# Nanobody side chains at the surface of a VRR-NUC domain protein

The target is a VRR-NUC domain-containing protein from Actinomycetes.

Target sequence: MRERDLESQLVTAVKNAGGIAPKWTSPGLDGVPDRIILLPGGLIAFVELKAPGQTPRPLQHHRLHQLQTLGFTATWINHPNQIPTLLNQLLESGH

Starting nanobody, numbered sequentially along the chain: QVQLVESGGGSVQAGGSLRLSCAASGNIDYINTMGWFRQAPGKEREGVAALGTGNGRTYYADSVKGRFTVSLDNAKNTVYLQMNSLKPEDTALYYCAASQMNARLTPDSADLMHYWGQGTQVTVSA

The two are predicted to dock like this:
């Protein structure tokens, strides 16, 4: 499975949950997560996507940590079975 | 990369106690959750106990509440599972796990763990 296949599955799952998952493009800040998850109720998460067996580069880990320090949900995934669990936990946090 | 090494498993009679340790090393500054999962033969892996490394919040499976305690020694980057009043149904291979996400631990939250140890066997005799 390629990273873009995982990305497509995330986007579809977010859409099925009533949200959108736009790409985050940031020319002035390197290493930002690939996608922003936006769900009904003002729920937000930042997600870095990797191919199976791959992990984020150090700068990408640092960016995820920065977002978490600001209080946002931010993580990385490299397997499609992580998608439903992530979305369920995000939706549960919103009550 | 993060490495997790479990120790402290063994055999004990019902009613006994064991303490598991999980030492974390490598790029651990970004880890937000550490916890314990277990898998008995023929069963699915299930969450046992976990702890948020920044906020100290703990989670316990209903089957272990009041008997197991999870704790963290920040100076040693080691999470512990104190298991008291052990029962034969606690027999399993116990895994340490860690995640960069501060995820709630539910029975199926194993999917959100980014790093896993090799496991340590706990066997409880009737």
């Amino acid at each position: 499975m390629r990273e873009r296949d995982l990305e497509s599955q995330l986007v579809t799952a977010v859409k099925n949950a009533g949200g959108i998952a736009p790409k985050w493009t940031s020319p002035g800040l390197d290493g930002v997560p690939d996608r922003i998850i936006l769900l009904p109720g003002g729920l937000i998460a930042f997600v870095e996507l990797k191919a199976p067996g791959q992990t984020p580069r150090p700068l990408q880990h640092h960016r995820l940590h920065q977002l978490q320090t600001l209080g946002f949900t931010a993580t990385w995934i490299n397997h499609p079975n992580q998608i439903p669990t992530l979305l369920n936990q995000l939706l549960e946090s919103g009550h | 990369q993060v490495q997790l090494v479990e120790s402290g498993g063994g055999s004990v009679q019902a009613g006994g106690s064991l303490r598991l340790s999980c030492a974390a090393s490598g790029n651990i500054d970004y880890i937000n959750t550490m916890g314990w999962f277990r898998q008995a033969p023929g069963k699915e892996r299930e969450g046992v106990a976990a702890l948020g490394t920044g906020n100290g919040r703990t989670y316990y499976a209903d089957s272990v509440k009041g008997r197991f305690t999870v704790s963290l020694d920040n100076a040693k980057n080691t999470v512990y599972l104190q298991m008291n009043s052990l029962k034969p149904e606690d027999t399993a291979l116990y895994y340490c796990a860690a995640s960069q996400m501060n995820a709630r631990l539910t029975p199926d939250s194993a999917d959100l763990m980014h790093y896993w140890g090799q496991g340590t066997q706990v066997t409880v005799s009737a």

All structures here are computed, so read every effect on binding as a prediction rather than a measurement.

## CDR3 and the target helix around T85

The first candidate is S109E/Y115R, both in the binder's CDR3. S109 grazes target T85 and Q89, while Y115 brushes target H61 and W76. This variant is predicted to bind far less avidly than the starting design, which remains the working design. No reliable bound arrangement emerges. Both swaps put a charge at the edge of the interface, but their effects cannot be separated.

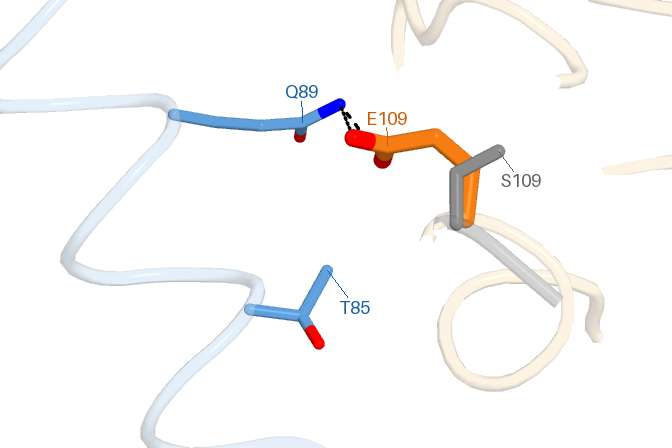
S109E near target T85 and Q89, with the old side chain in gray, the new one in orange and target residues in blue. The close-ups each come from a single predicted structure, whose polar contacts are dashed; the discussion ignores those that don't recur across predictions.

Next is L112F, at a CDR3 leucine nestled against target T85, L86 and Q89. If this swap were made, predicted binding would be badly compromised. Again the binder cannot be placed with confidence. Phenylalanine is also hydrophobic, so the likely trouble is fitting a larger, rigid ring into a space that suits leucine.

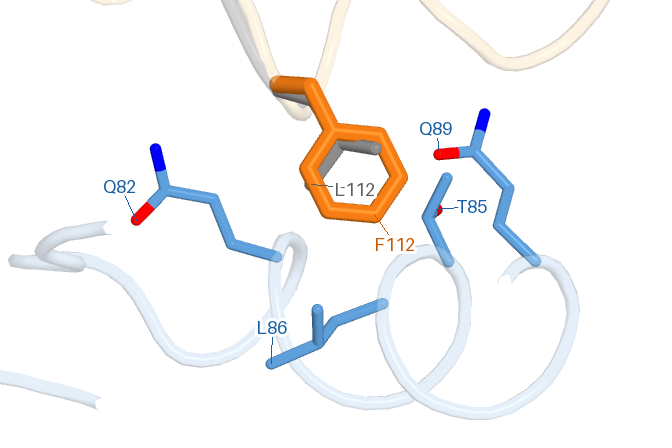
L112F with target Q82, T85, L86 and Q89.

## CDR1 and the histidine-rich target helix

Y30L/Y115M replaces two binder tyrosines. Y30, in CDR1, lies against target H61, H62 and H65, whereas Y115 only skims target H61 and W76. Compared with the working design, its computed binding is far worse, and no dependable complex forms. Aromatic rings pair well with histidine, so losing Y30 is a plausible cause, though Y115M could be responsible too.

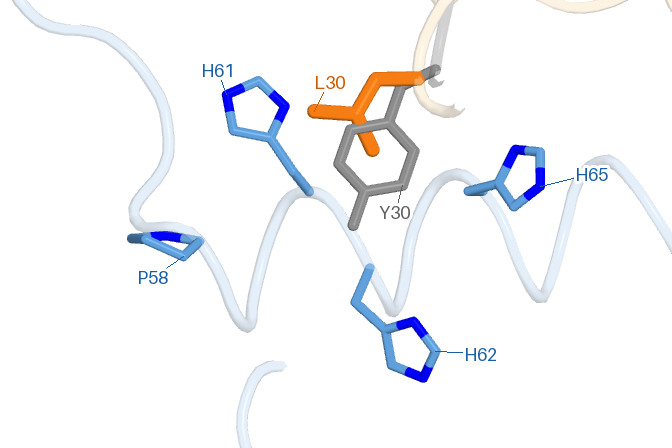
Y30L with target P58, H61, H62 and H65.

D29T changes the neighboring CDR1 residue, which has only a glancing contact with target H65. The variant is likely to bind about as well as the working design, and it is not kept. Threonine makes the same faint contact, suggesting that the aspartate's charge matters little here.

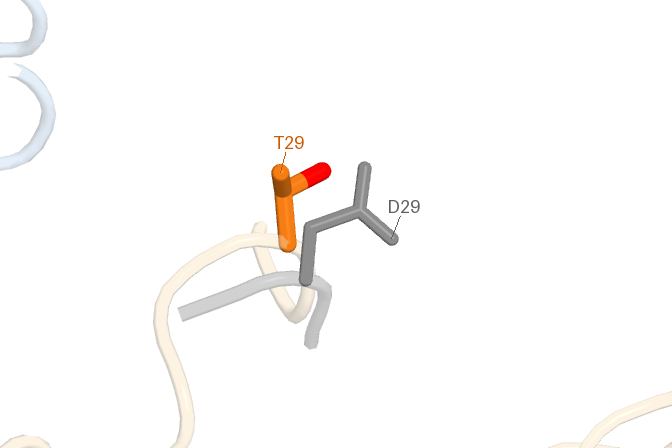
D29T, with no target residue close enough to be drawn.

## CDR3 beside target T85 and Q89

A103L enlarges a CDR3 alanine that just reaches target Q89. With this swap, binding is predicted to improve greatly, and the candidate becomes the working design. The leucine itself still only grazes Q89, but its neighbors change. Binder R104 now rests against target E92 and forms a salt bridge with it, and binder D108 hydrogen-bonds to target T85. Binder H114 loses its hydrogen bond to target T75. The benefit may be indirect, with leucine settling the loop into a shape that presents those charged side chains to the helix.

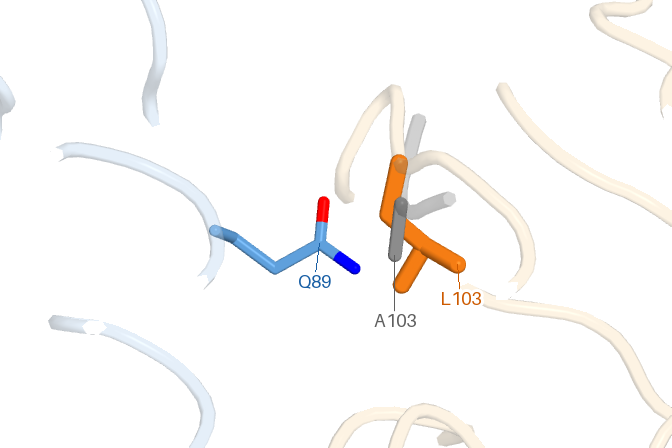
A103L beside target Q89.

L112F comes up again, now with L103 in place and binder L112 touching target Q82, T85, L86 and Q89. Set against the new working design, its modeled binding is far worse. Once more there is no trustworthy placement. The same result in two backgrounds supports the idea that this site has little room for a ring.

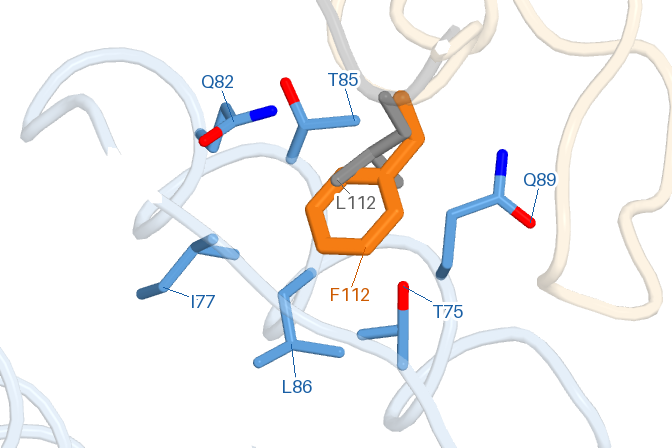
L112F among target T75, I77, Q82, T85, L86 and Q89.

D108E lengthens the binder aspartate that leans on target T85 and hydrogen-bonds to it. This variant is expected to bind less avidly than the working design and is dropped. Glutamate still touches T85 but loses the hydrogen bond, and the return of the bond between binder H114 and target T75 does not compensate. Since the charge is unchanged, the extra methylene probably carries the carboxylate out of position.

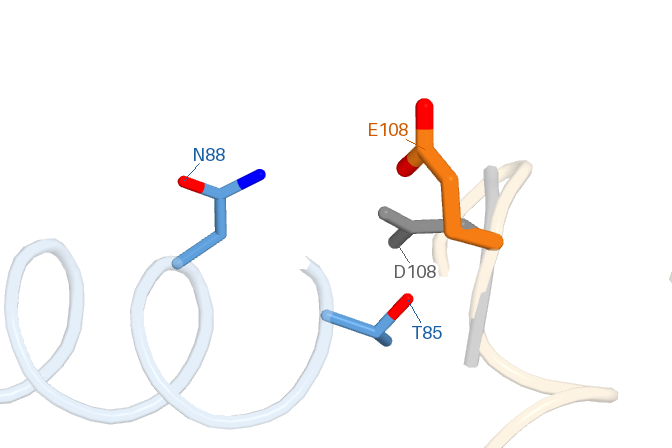
D108E with target T85 and N88.

## Both loops along the target helices

Y30R puts arginine in place of the CDR1 ring that lies across target H61, H62 and H65. If it were adopted, predicted binding would suffer severely, so the tyrosine stays. Arginine keeps only the H61 contact. Binder Q100 also loses its contact with target L64 and its hydrogen bond to the H61 backbone, while binder L103 takes over from L112 against target Q89. A flexible, positive side chain seems a poor substitute for a broad ring among these histidines.

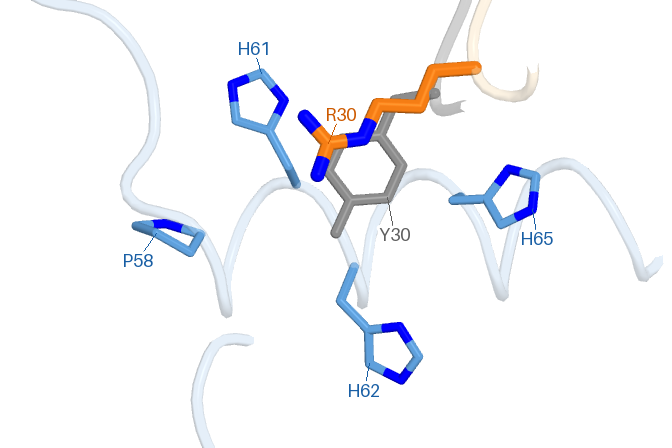
Y30R with target P58, H61, H62 and H65.

R104N shortens a well-connected CDR3 residue. Besides its salt bridge to target E92, the arginine lies along target Q89, E92 and S93, hydrogen-bonds to the Q89 backbone, and bonds to Q89 through its own backbone. Measured against the working design in the model, binding is worse, and the swap is discarded. Asparagine retains only the bond made by its backbone. Binder D108 also loses its hydrogen bond to target T85, although binder H114 regains target T75. A short, neutral amide presumably lacks both the reach and the charge to engage E92.

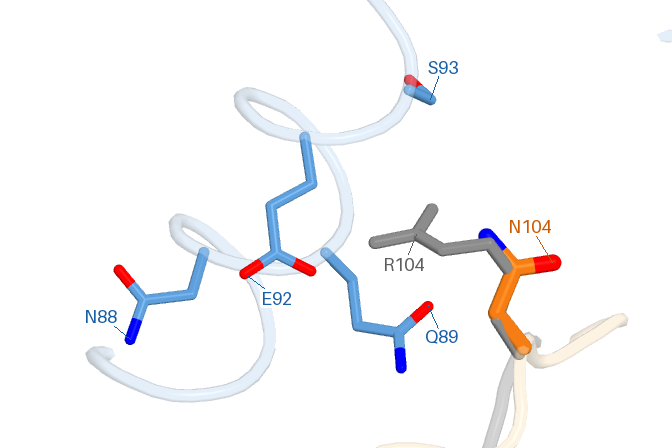
R104N with target N88, Q89, E92 and S93.

Y30W/D111L alters both loops. Binder Y30 covers target H61, H62 and H65, while binder D111 sits against target T85, hydrogen-bonds to it, and uses its backbone to bond to target Q82. The variant is predicted to bind more avidly and takes over as the working design.

W30 concentrates on target H61, and L111 keeps the backbone bond while trading T85 for contact with target N81. The backbone of binder D29 gains a hydrogen bond to target H65, and binder L103 settles against target Q89. Binder Q100 and L112 ease away from target W76 and Q89, respectively. A larger ring at 30 or a less polar side chain at 111 could each help, and this candidate cannot tell them apart.

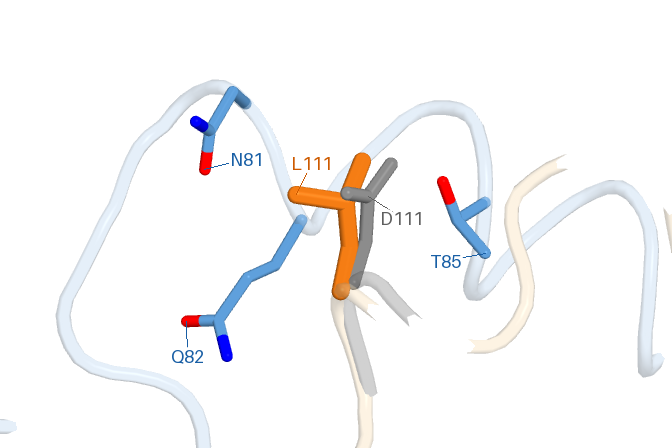
D111L with target N81, Q82 and T85.

## CDR1 facing target H61, H65 and Q68

W30S removes the binder ring resting on target H61. With serine here, binding would probably be heavily compromised, so W30 is retained. Serine loses H61 and only brushes target H65 and Q68. Together with the arginine result, this suggests that position 30 needs a large aromatic surface.

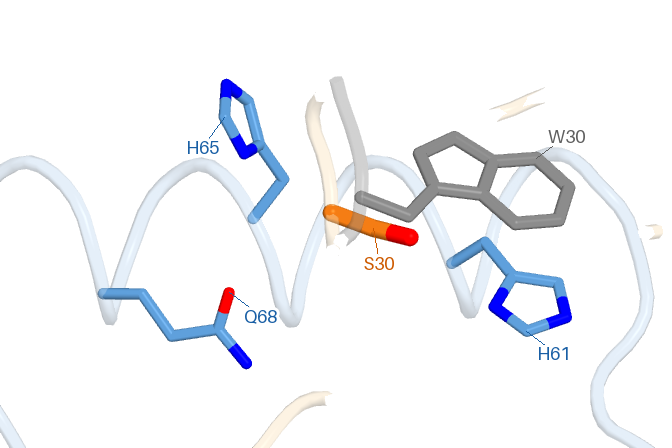
W30S with target H61, H65 and Q68.

N32H changes a CDR1 asparagine that, in the working design, makes only slight contact with target Q68. Its computed binding is judged about equivalent, and the working design stands. Histidine hydrogen-bonds to target H65 and lies against Q68, while binder L103 loses its hold on target Q89. These changes may cancel out, a reminder that a new hydrogen bond need not improve the whole interface.

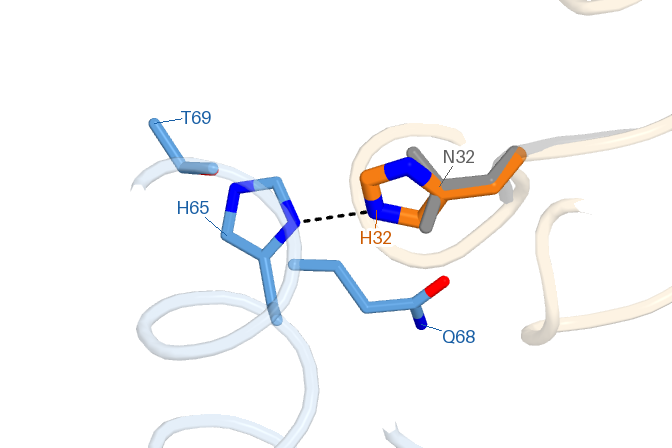
N32H with target H65, Q68 and T69.

## The CDR3 segment over target Q89

L103F enlarges the binder leucine that now sits against target Q89. The variant is likely to bind far less avidly than the working design and is set aside. Phenylalanine still contacts Q89, and binder L112 regains it. However, the backbone bond from binder D29 to target H65 disappears, as does a contact between binder M101 and target T73. The ring may shift how the whole binder sits, though the contacts do not fully explain so large a drop.

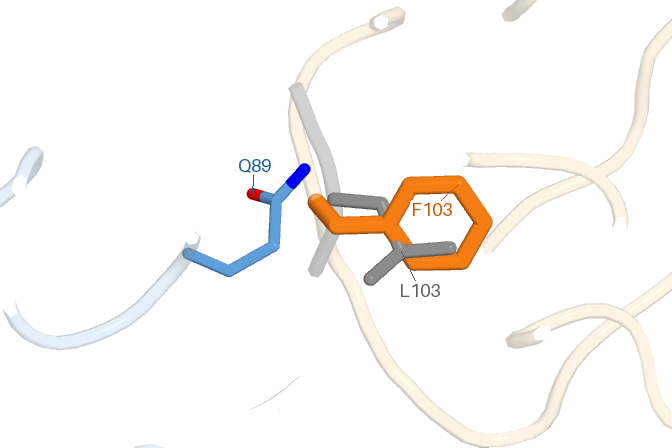
L103F beside target Q89.

L103A goes the other way, returning that same neighbor of target Q89 to its starting alanine. If it were reverted, predicted binding would be weakened, so leucine stays. Alanine scarcely reaches Q89, and binder M101 loses target T73. New contacts from binder W30, Q100 and L112 to target P58, W76 and Q89, respectively, do not make up for it. Position 103 appears to prefer a medium-sized aliphatic side chain to either a methyl group or a ring.

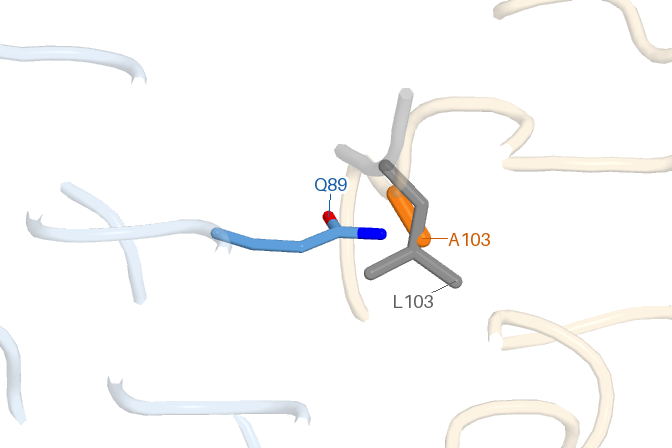
L103A beside target Q89.

W30Y/L103A reverts both the binder tryptophan on target H61 and the leucine on target Q89, leaving D111L as the only difference from the start. Compared with the working design, its predicted binding is far worse, and it is not carried forward. Y30 spreads over target H61, H62 and H65 again, while A103 has no consistent target contact. Binder N32 bonds to target Q68 and binder L112 regains target Q89, but the links from binder D29 to target H65 and binder M101 to target T73 are lost. The drop exceeds that of L103A alone, suggesting that tryptophan beats tyrosine in this background despite touching less of the histidine patch.

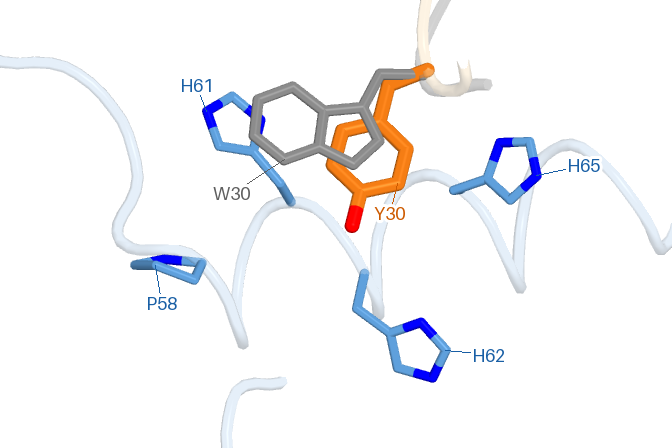
W30Y with target P58, H61, H62 and H65.

R104K/L111F pairs two CDR3 swaps. R104 hydrogen-bonds with target Q89 and forms the salt bridge to target E92, while L111 touches target N81 and bonds to target Q82 through its backbone. This variant is expected to bind less avidly than the working design and is dropped. F111 reproduces the leucine's contacts, but K104 keeps only its backbone bond to Q89. That points toward the loss of arginine's broad guanidinium group, although an effect of F111 cannot be excluded.

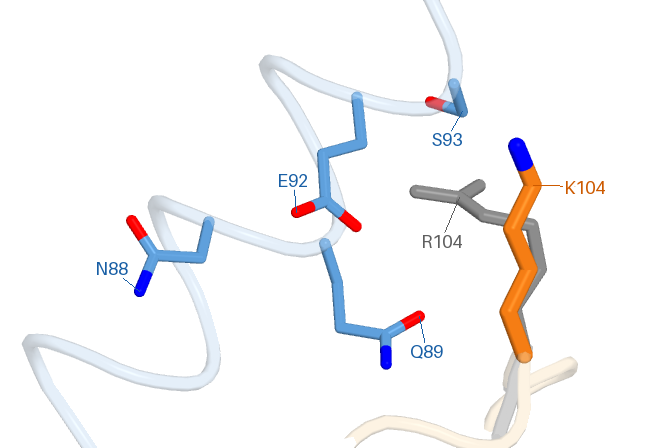
R104K with target N88, Q89, E92 and S93.

T106I/S109A removes two CDR3 hydroxyl groups. T106 skims target Q89, and S109 skims target T85 and Q89. With both swaps, binding would probably be sharply reduced, so neither is kept. I106 makes no lasting target contact, and A109 only grazes Q89. Elsewhere, binder D29, M101 and R104 lose contacts with target H65, T73 and E92, respectively, while binder N32 and L112 gain contacts with target Q68 and Q89. One or both hydroxyls may help shape the loop, which would explain why such peripheral residues matter.

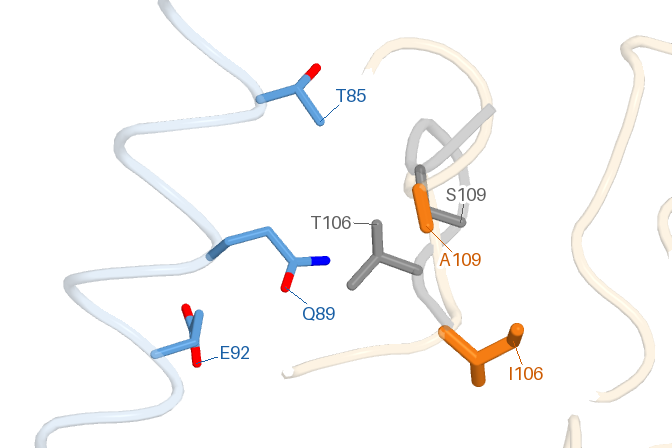
T106I/S109A with target T85, Q89 and E92.

## The start of CDR3

Q100S shortens a binder glutamine that hydrogen-bonds to target H61 and W76 and, through its backbone, to target Q68. Set against the working design, its computed binding is better, and it becomes the new working design. Serine keeps the backbone bond and exchanges the others for a hydrogen bond to target T75. Binder D29 now also lies against target H65, while binder M101 loses target T73. A compact polar group may fit beside the target's strand with less strain than the longer glutamine.

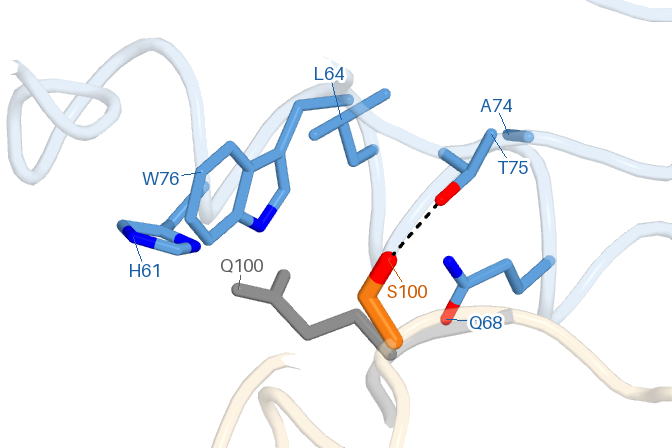
Q100S with target H61, L64, Q68, A74, T75 and W76.

## What this target wants from a binder

The best design overall carries Y30W/Q100S/A103L/D111L. It has a confidently modeled interface and is predicted to bind far better than the start.

Final sequence: QVQLVESGGGSVQAGGSLRLSCAASGNIDWINTMGWFRQAPGKEREGVAALGTGNGRTYYADSVKGRFTVSLDNAKNTVYLQMNSLKPEDTALYYCAASSMNLRLTPDSALLMHYWGQGTQVTVSA

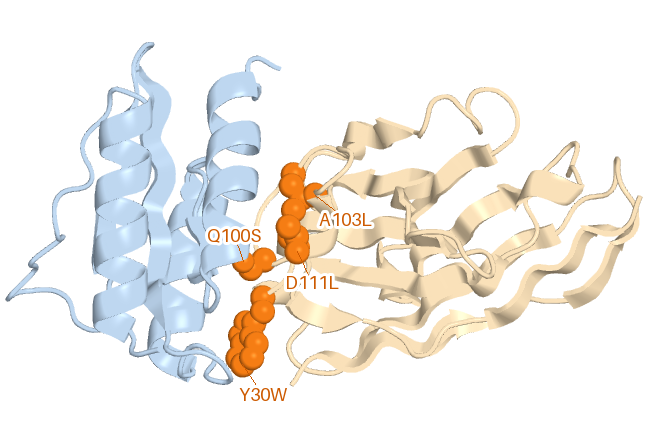
The final complex, with the target in pale blue, the binder in pale orange and side chains that differ from the start as orange spheres.

On the histidine-rich helix, the predictions favor a large aromatic at binder position 30, preferably tryptophan against target H61. Binder positions 29 and 32 each tolerate the alternative tried. At 100, they favor a small hydrogen-bonding residue that can reach target T75. Binder M101 (against target T75 and L86) and H114 (against target W76) also support the modeled interface, but neither was varied.

Along the helix running from target N81 to E92, the predictions favor leucine at binder positions 103 and 112, arginine at 104 to pair with target E92, and aspartate at 108 to bond with target T85. Leucine at 111 is compatible, though its own contribution is unresolved.

They argue against phenylalanine at 103 or 112, serine or arginine at 30, a shorter side chain at 104 and a longer acid at 108. Binder T106, S109 and Y115 also deserve caution: they touch the target only lightly, yet every paired swap involving them is predicted to bind far worse.